# Designing a nanobody against a Hypocreales ubiquitin-like domain

The target is a ubiquitin-like domain-containing protein from the fungal order Hypocreales, and the sequence used here may be just one domain of it.

Target sequence: MADVPLQVISDNAVSERRITPSWTIGQLRAKLETVTGIPPAAQTLTLQAAPGAERIPIDAAGDDGIRLCAFPLVPYAELHCDKFVSAIFLA

Starting nanobody: QVQLQESGGGLVQAGGSLRLSCAASGSLSEFDVMGWYRQAPGKEREFVATIGYGGGAAYADSVKGRFTISRDNAKNTVYLQMNSLKPEDTAVYYCAVYVYSPSSGPRYPVYWGQGTQVTVSS

Numbering is sequential along each chain and follows no antibody scheme. All structures and binding effects here are computed, with no experimental measurement behind them.

The site consists mostly of loops. It includes the target's N-terminus, P21 and S22, the stretch from A49 to I56, and the stretch from R67 to P75, where C69 and A70 are helical. The starting nanobody's CDR1 lies near target P21 and C69, its CDR2 runs past target A70 and E54, and its CDR3 reaches target A2 and P75. Each step makes its substitutions in the best design so far and is compared with that design.

## G56I

What happens when binder G56, in CDR2, becomes isoleucine?

Predicted affinity is higher, and G56I is carried forward. The glycine makes a backbone hydrogen bond with target A70. Isoleucine gives that up but rests against target A70, F71 and P72, and covering this nonpolar patch probably outweighs the lost bond.

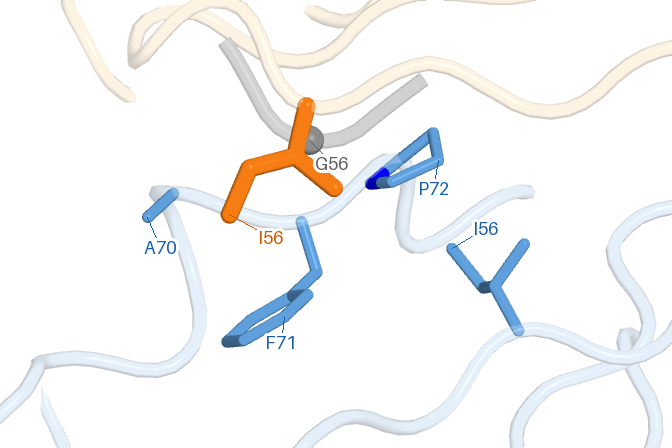
G56I beside target A70, F71 and P72, with the old side chain in gray, the new one in orange and target residues in blue. The close-ups each come from a single predicted structure, whose polar contacts are dashed; the text counts only contacts that most of the models share.

## F31Y

How does the design respond to tyrosine in place of F31 in CDR1?

Predicted affinity is about the same, so F31 stays. Either ring lies against target P21, S22 and C69, and the added hydroxyl appears to contribute little.

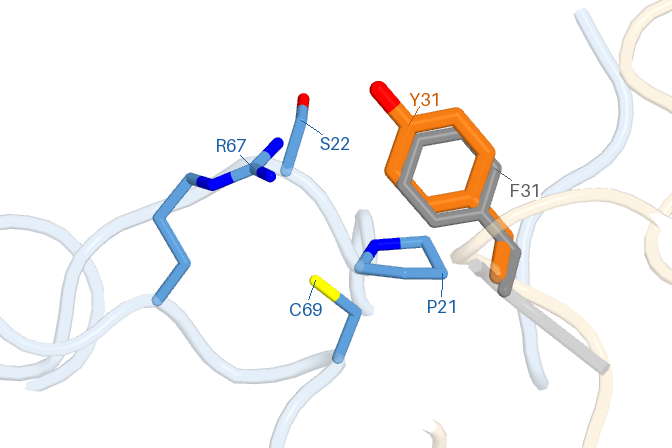
F31Y with target P21, S22, R67 and C69.

## V33E, Y59S and S103M

What follows from combining V33E in CDR1, Y59S in CDR2 and S103M in CDR3?

Predicted affinity is far lower, and the variant is dropped. Beforehand, binder V33 touches target P72 and L73, Y59 hydrogen-bonds with target E54, and S103 grazes target A2. Afterward, the complex cannot be modelled with confidence. A charge at the nonpolar contact of position 33 is a plausible cause, but the three effects cannot be separated.

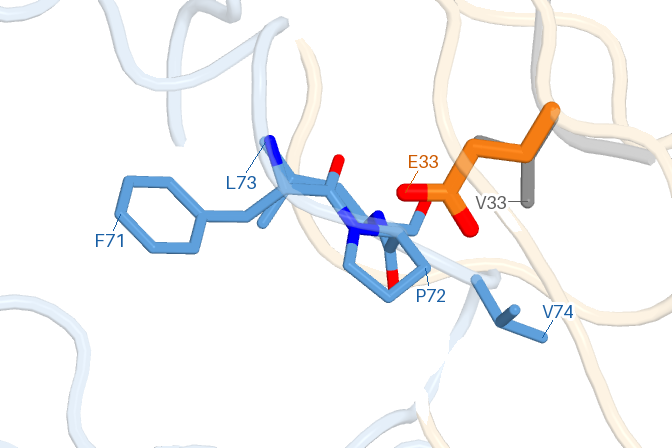
V33E near target F71, P72, L73 and V74, with the variant laid onto the earlier design's pose.

## Y59L

What does leucine do in place of Y59 in CDR2?

It leaves predicted affinity essentially unchanged, and Y59 is retained. Both residues hydrogen-bond to target E54 through their backbone, which likely explains why the ring can be replaced.

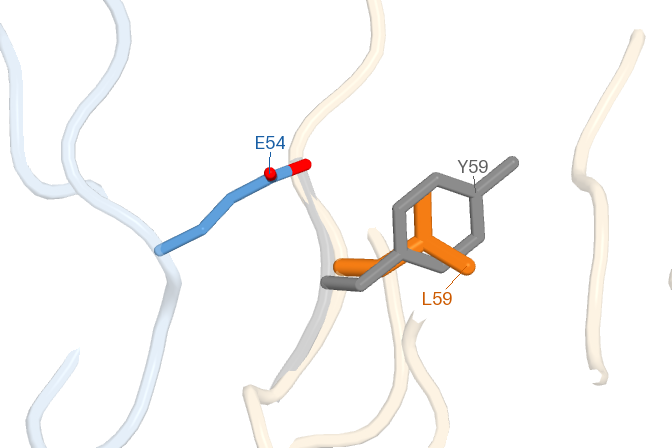
Y59L next to target E54.

## G52S

What is the effect of serine at binder G52, in CDR2?

Predicted affinity rises, and G52S joins the best design so far. Glycine only brushes target A70, F71 and P72. Serine hydrogen-bonds to the backbone of A70 and fits against F71 and P72, so a small polar side chain seems well matched to this spot. Elsewhere, binder F47 gains contact with target A49, while binder V33 loses target L73.

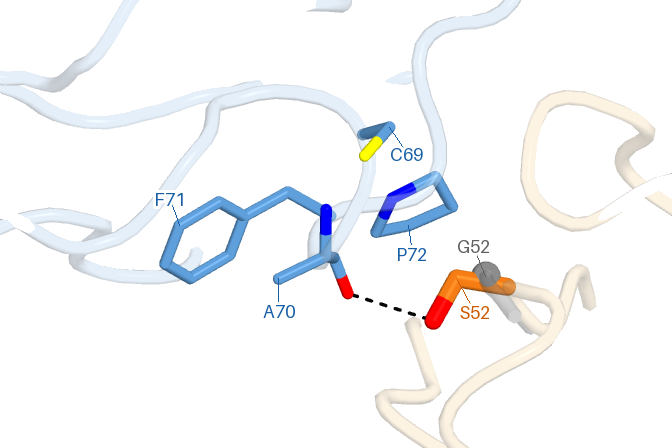
G52S with target C69, A70, F71 and P72.

## F31S

How does serine fare at F31 in CDR1?

Predicted affinity is lower, so the substitution is discarded. The ring's contacts with target P21, S22 and C69 give way to a faint touch on target M1. Binder F47 also loses target A49, and binder Y108 loses target V4. Serine is probably too small to cover the surface that either aromatic residue covers.

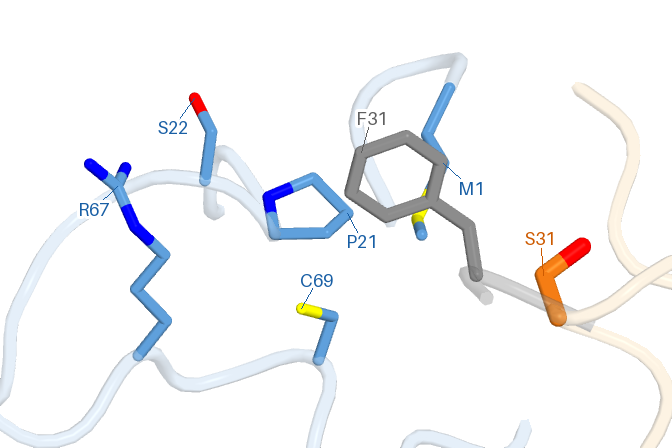
F31S with target M1, P21, S22, R67 and C69.

## G54V, S104G and R107E

What comes of G54V in CDR2 together with S104G and R107E in CDR3?

The result is higher predicted affinity, and all three are carried forward. None of the original residues has a steady target contact. Binder V54 now rests on target A70, which binder I56 no longer touches. G104 grazes target M1 and A2, while E107 makes no lasting contact.

New backbone hydrogen bonds also join binder S101 to target A2 and binder P102 to target M1. Glycine's flexibility may let CDR3 settle along the N-terminus, but no single substitution can be given the credit.

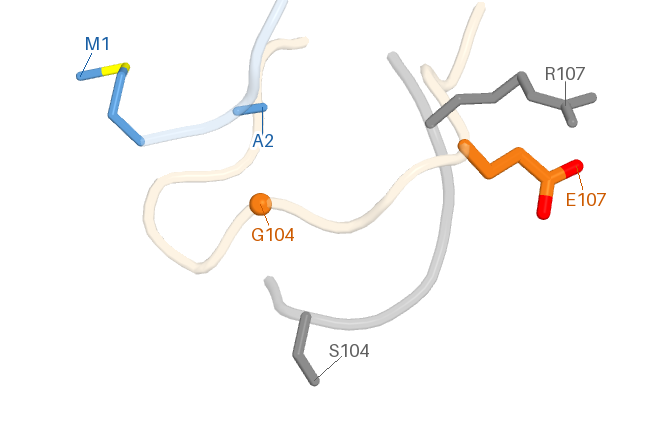
S104G and R107E near target M1 and A2, with the old binder laid onto the new pose.

## F31S with the revised CDR2 and CDR3

What does F31S do in this new background?

Predicted affinity again falls, and F31 stays. The phenylalanine here contacts target M1 as well as P21, S22 and C69, whereas serine only skims P21 and C69. Binder I56 regains target A70, but the bond between binder P102 and target M1 disappears. The repeated result supports a need for bulk at position 31.

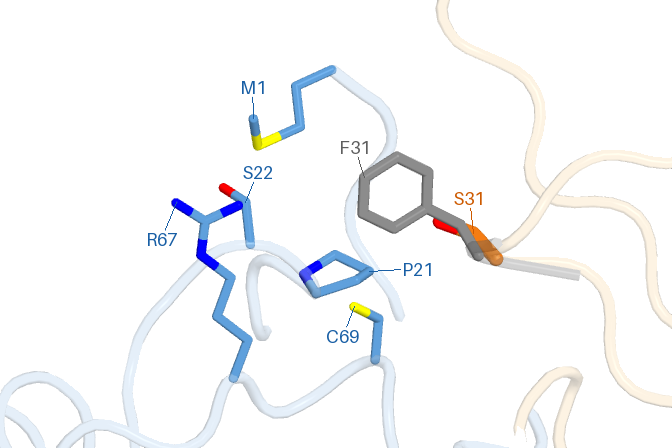
F31S in the revised binder, with target M1, P21, S22, R67 and C69.

## I56V

What if binder I56, in CDR2, is shortened to valine?

Predicted affinity holds about level, and isoleucine is kept. Isoleucine touches target F71 and P72, while valine reaches only P72. In this background, the smaller branched side chain apparently covers enough of the patch.

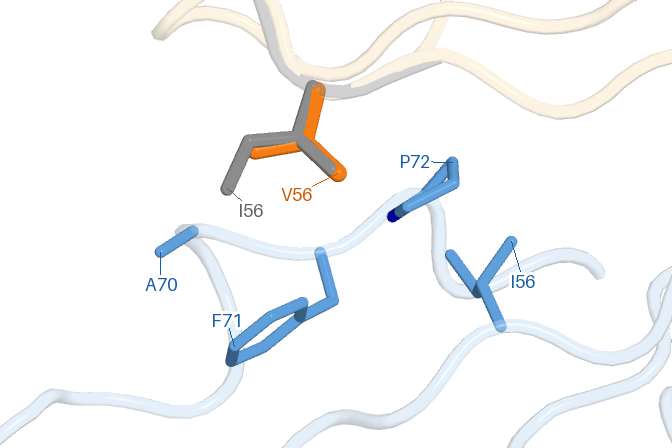
Binder I56V with target I56, A70, F71 and P72.

## S52T, I56L and Y108D

How do S52T and I56L in CDR2 combine with Y108D in CDR3?

Together they give lower predicted affinity and are set aside. Threonine keeps serine's hydrogen bond and contacts, and adds packing against target A70. Leucine holds target F71 but loses P72. Aspartate loses the tyrosine's contact with target P75 and finds no steady partner. Either loss might matter, but this step isolates neither.

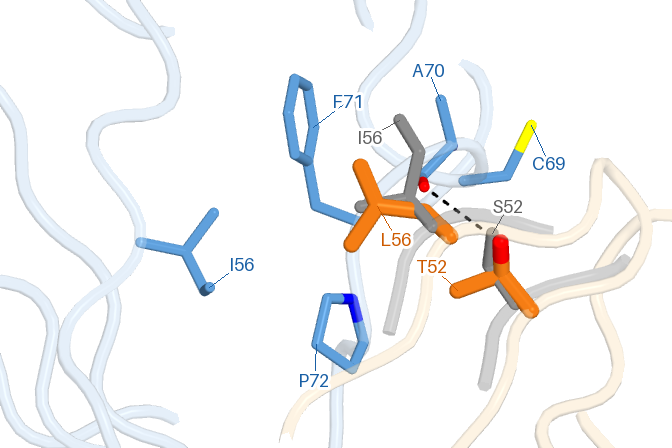
Binder S52T and I56L with target I56, C69, A70, F71 and P72.

## T50E

What results when binder T50, in CDR2, becomes glutamate?

Predicted affinity drops, so T50 remains. Threonine lightly touches target P72 and V74, while glutamate presses against P72. Binder V33 gains target V74 and binder I56 gains target A70, but the backbone bonds from CDR3 to target M1 and A2 are lost. A carboxylate probably pays a price for shedding water beside these nonpolar residues.

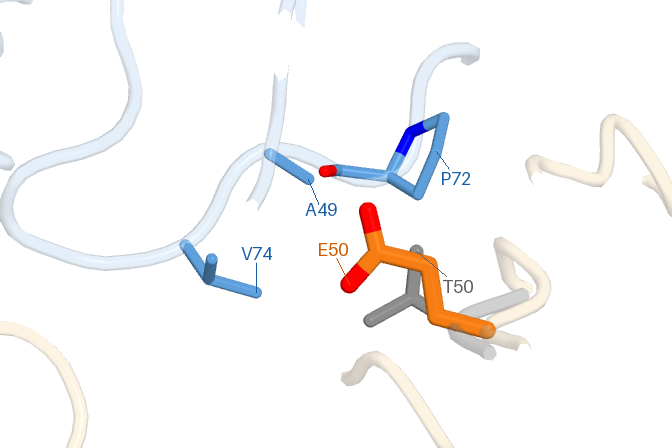
T50E with target A49, P72 and V74.

## A58V

What does valine do at binder A58, in CDR2?

There is no clear change in predicted affinity, and alanine stays. Alanine contacts target I56, and valine extends that to target E54 and P72. Binder P102 meanwhile loses its bond to target M1, which may offset the extra packing.

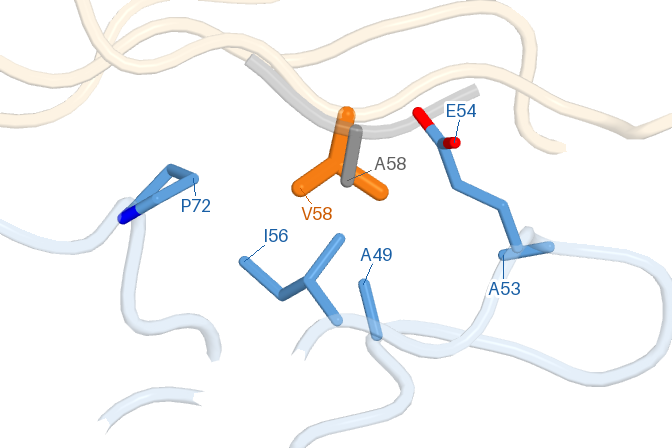
A58V with target A49, A53, E54, I56 and P72.

## T50S

How does serine compare with T50 in CDR2?

Predicted affinity is much the same, and threonine is retained. Both make only slight contact with target P72 and V74, and binder D61 gains a hydrogen bond to the backbone of target E54. Taken with T50E, this suggests that position 50 suits a small, uncharged residue.

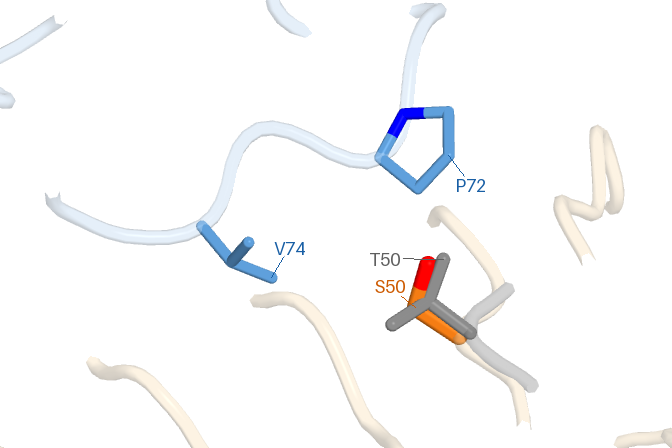
T50S beside target P72 and V74.

## F31V, I56Y and Y59F

What happens with F31V in CDR1 plus I56Y and Y59F in CDR2?

Predicted affinity is much lower, and none is kept. Valine loses the ring's contacts with target M1, P21, S22 and C69. Binder Y56 still touches target F71 and P72 and adds target I56. F59 keeps the backbone bonds to target E54 but no longer packs against it.

The salt bridge from binder E30 to target R67 also goes, as does the bond from binder P102 to target M1. The F31S results make the missing ring a likely contributor, though its share is unknown.

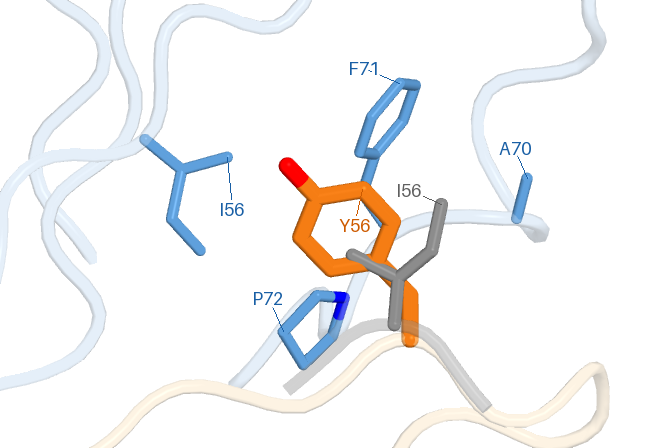
Binder I56Y with target I56, A70, F71 and P72.

## A58F

What is the effect of phenylalanine at A58 in CDR2?

Predicted affinity falls sharply, so A58 stays. The ring keeps alanine's contact with target I56 and adds target L47 and P72, while binder S101 loses its bond to target A2. These contacts do not readily explain so large a drop. Since valine is tolerated, the ring may be too bulky to fit without shifting the binder.

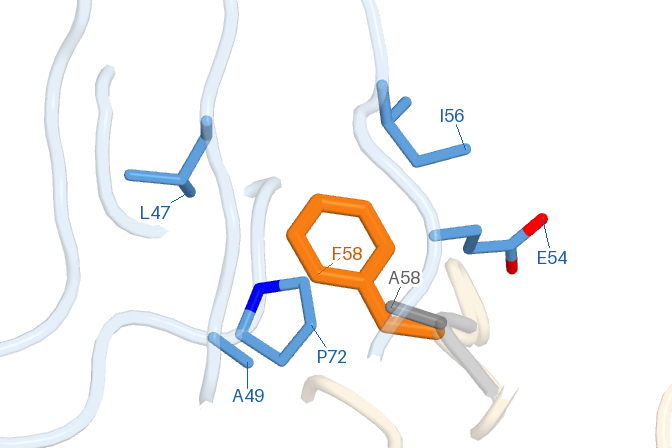
A58F with target L47, A49, E54, I56 and P72.

## Y108R

How does the design fare with arginine at Y108 in CDR3?

Predicted affinity stays about where it is, and tyrosine is kept. The ring rests on target P75, whereas arginine has no steady contact. Elsewhere, binder V33 gains target L73. The ring's contact therefore looks dispensable, so its loss alone is unlikely to explain the earlier result involving Y108D.

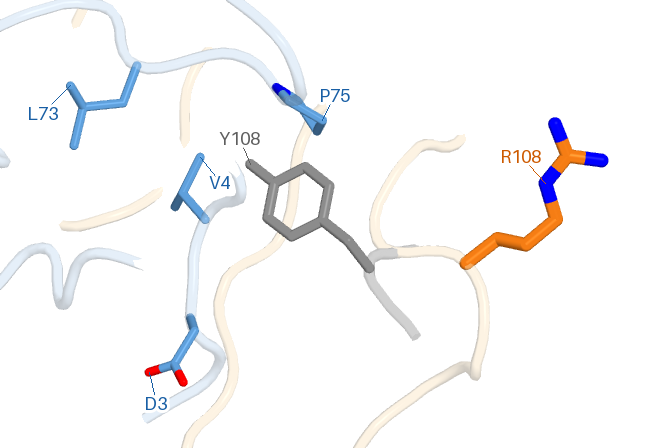
Y108R with target D3, V4, L73 and P75.

## S52G

What if binder S52, in CDR2, returns to glycine?

Predicted affinity is lower, and serine stays. The hydrogen bond to target A70 vanishes, and the packing on F71 and P72 fades to a light touch. Binder I56 regains target A70 and binder Y100 bonds to the backbone of target A2, while binder P102 loses its bond to target M1. Mirroring G52S, this result supports serine's value in both backgrounds.

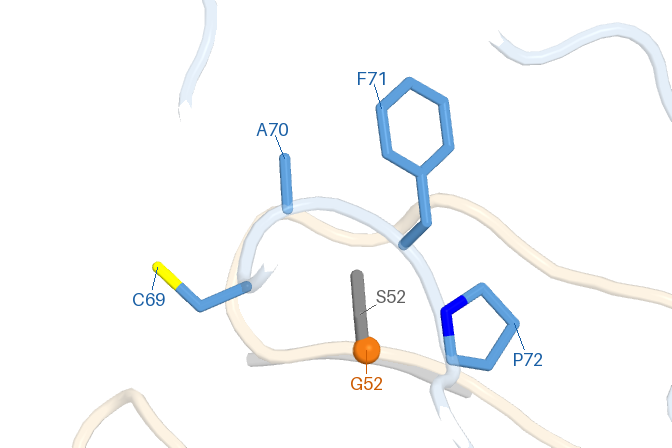
S52G with target C69, A70, F71 and P72.

## The final design and what the target favors

The best design overall carries G52S, G54V, G56I, S104G and R107E. Its predicted affinity is far higher than the starting nanobody's, and its interface is modelled with confidence.

Final sequence: QVQLQESGGGLVQAGGSLRLSCAASGSLSEFDVMGWYRQAPGKEREFVATISYVGIAAYADSVKGRFTISRDNAKNTVYLQMNSLKPEDTAVYYCAVYVYSPSGGPEYPVYWGQGTQVTVSS

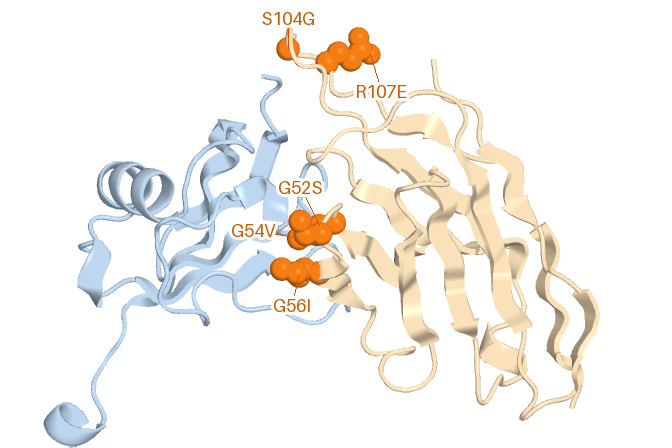
The final complex, with the target in pale blue, the binder in pale orange and side chains that differ from the start as orange spheres.

The predictions favor close coverage of target A70, F71 and P72, using serine at binder position 52 to bond with the backbone and a branched nonpolar residue, isoleucine or valine, at 56. They also favor an aromatic ring at binder position 31, against target P21, S22 and C69. Binder V54, G104 and E107 are supported only as a group, which comes with backbone pairing between CDR3 and the target's N-terminus.

Binder position 50 suits threonine or serine, and 58 suits alanine or valine. Position 59 works mainly through its backbone and accepts leucine, while 108 tolerates arginine. The salt bridges from binder E30 to target R67 and binder K64 to target E54, and the packing of binder F47, Y98 and Y100, persist but are not directly tested.

The predictions argue against serine at binder position 31, glutamate at 50, glycine at 52 or 56, and phenylalanine at 58. Glutamate at 33 is suspect, though it is tried only in combination.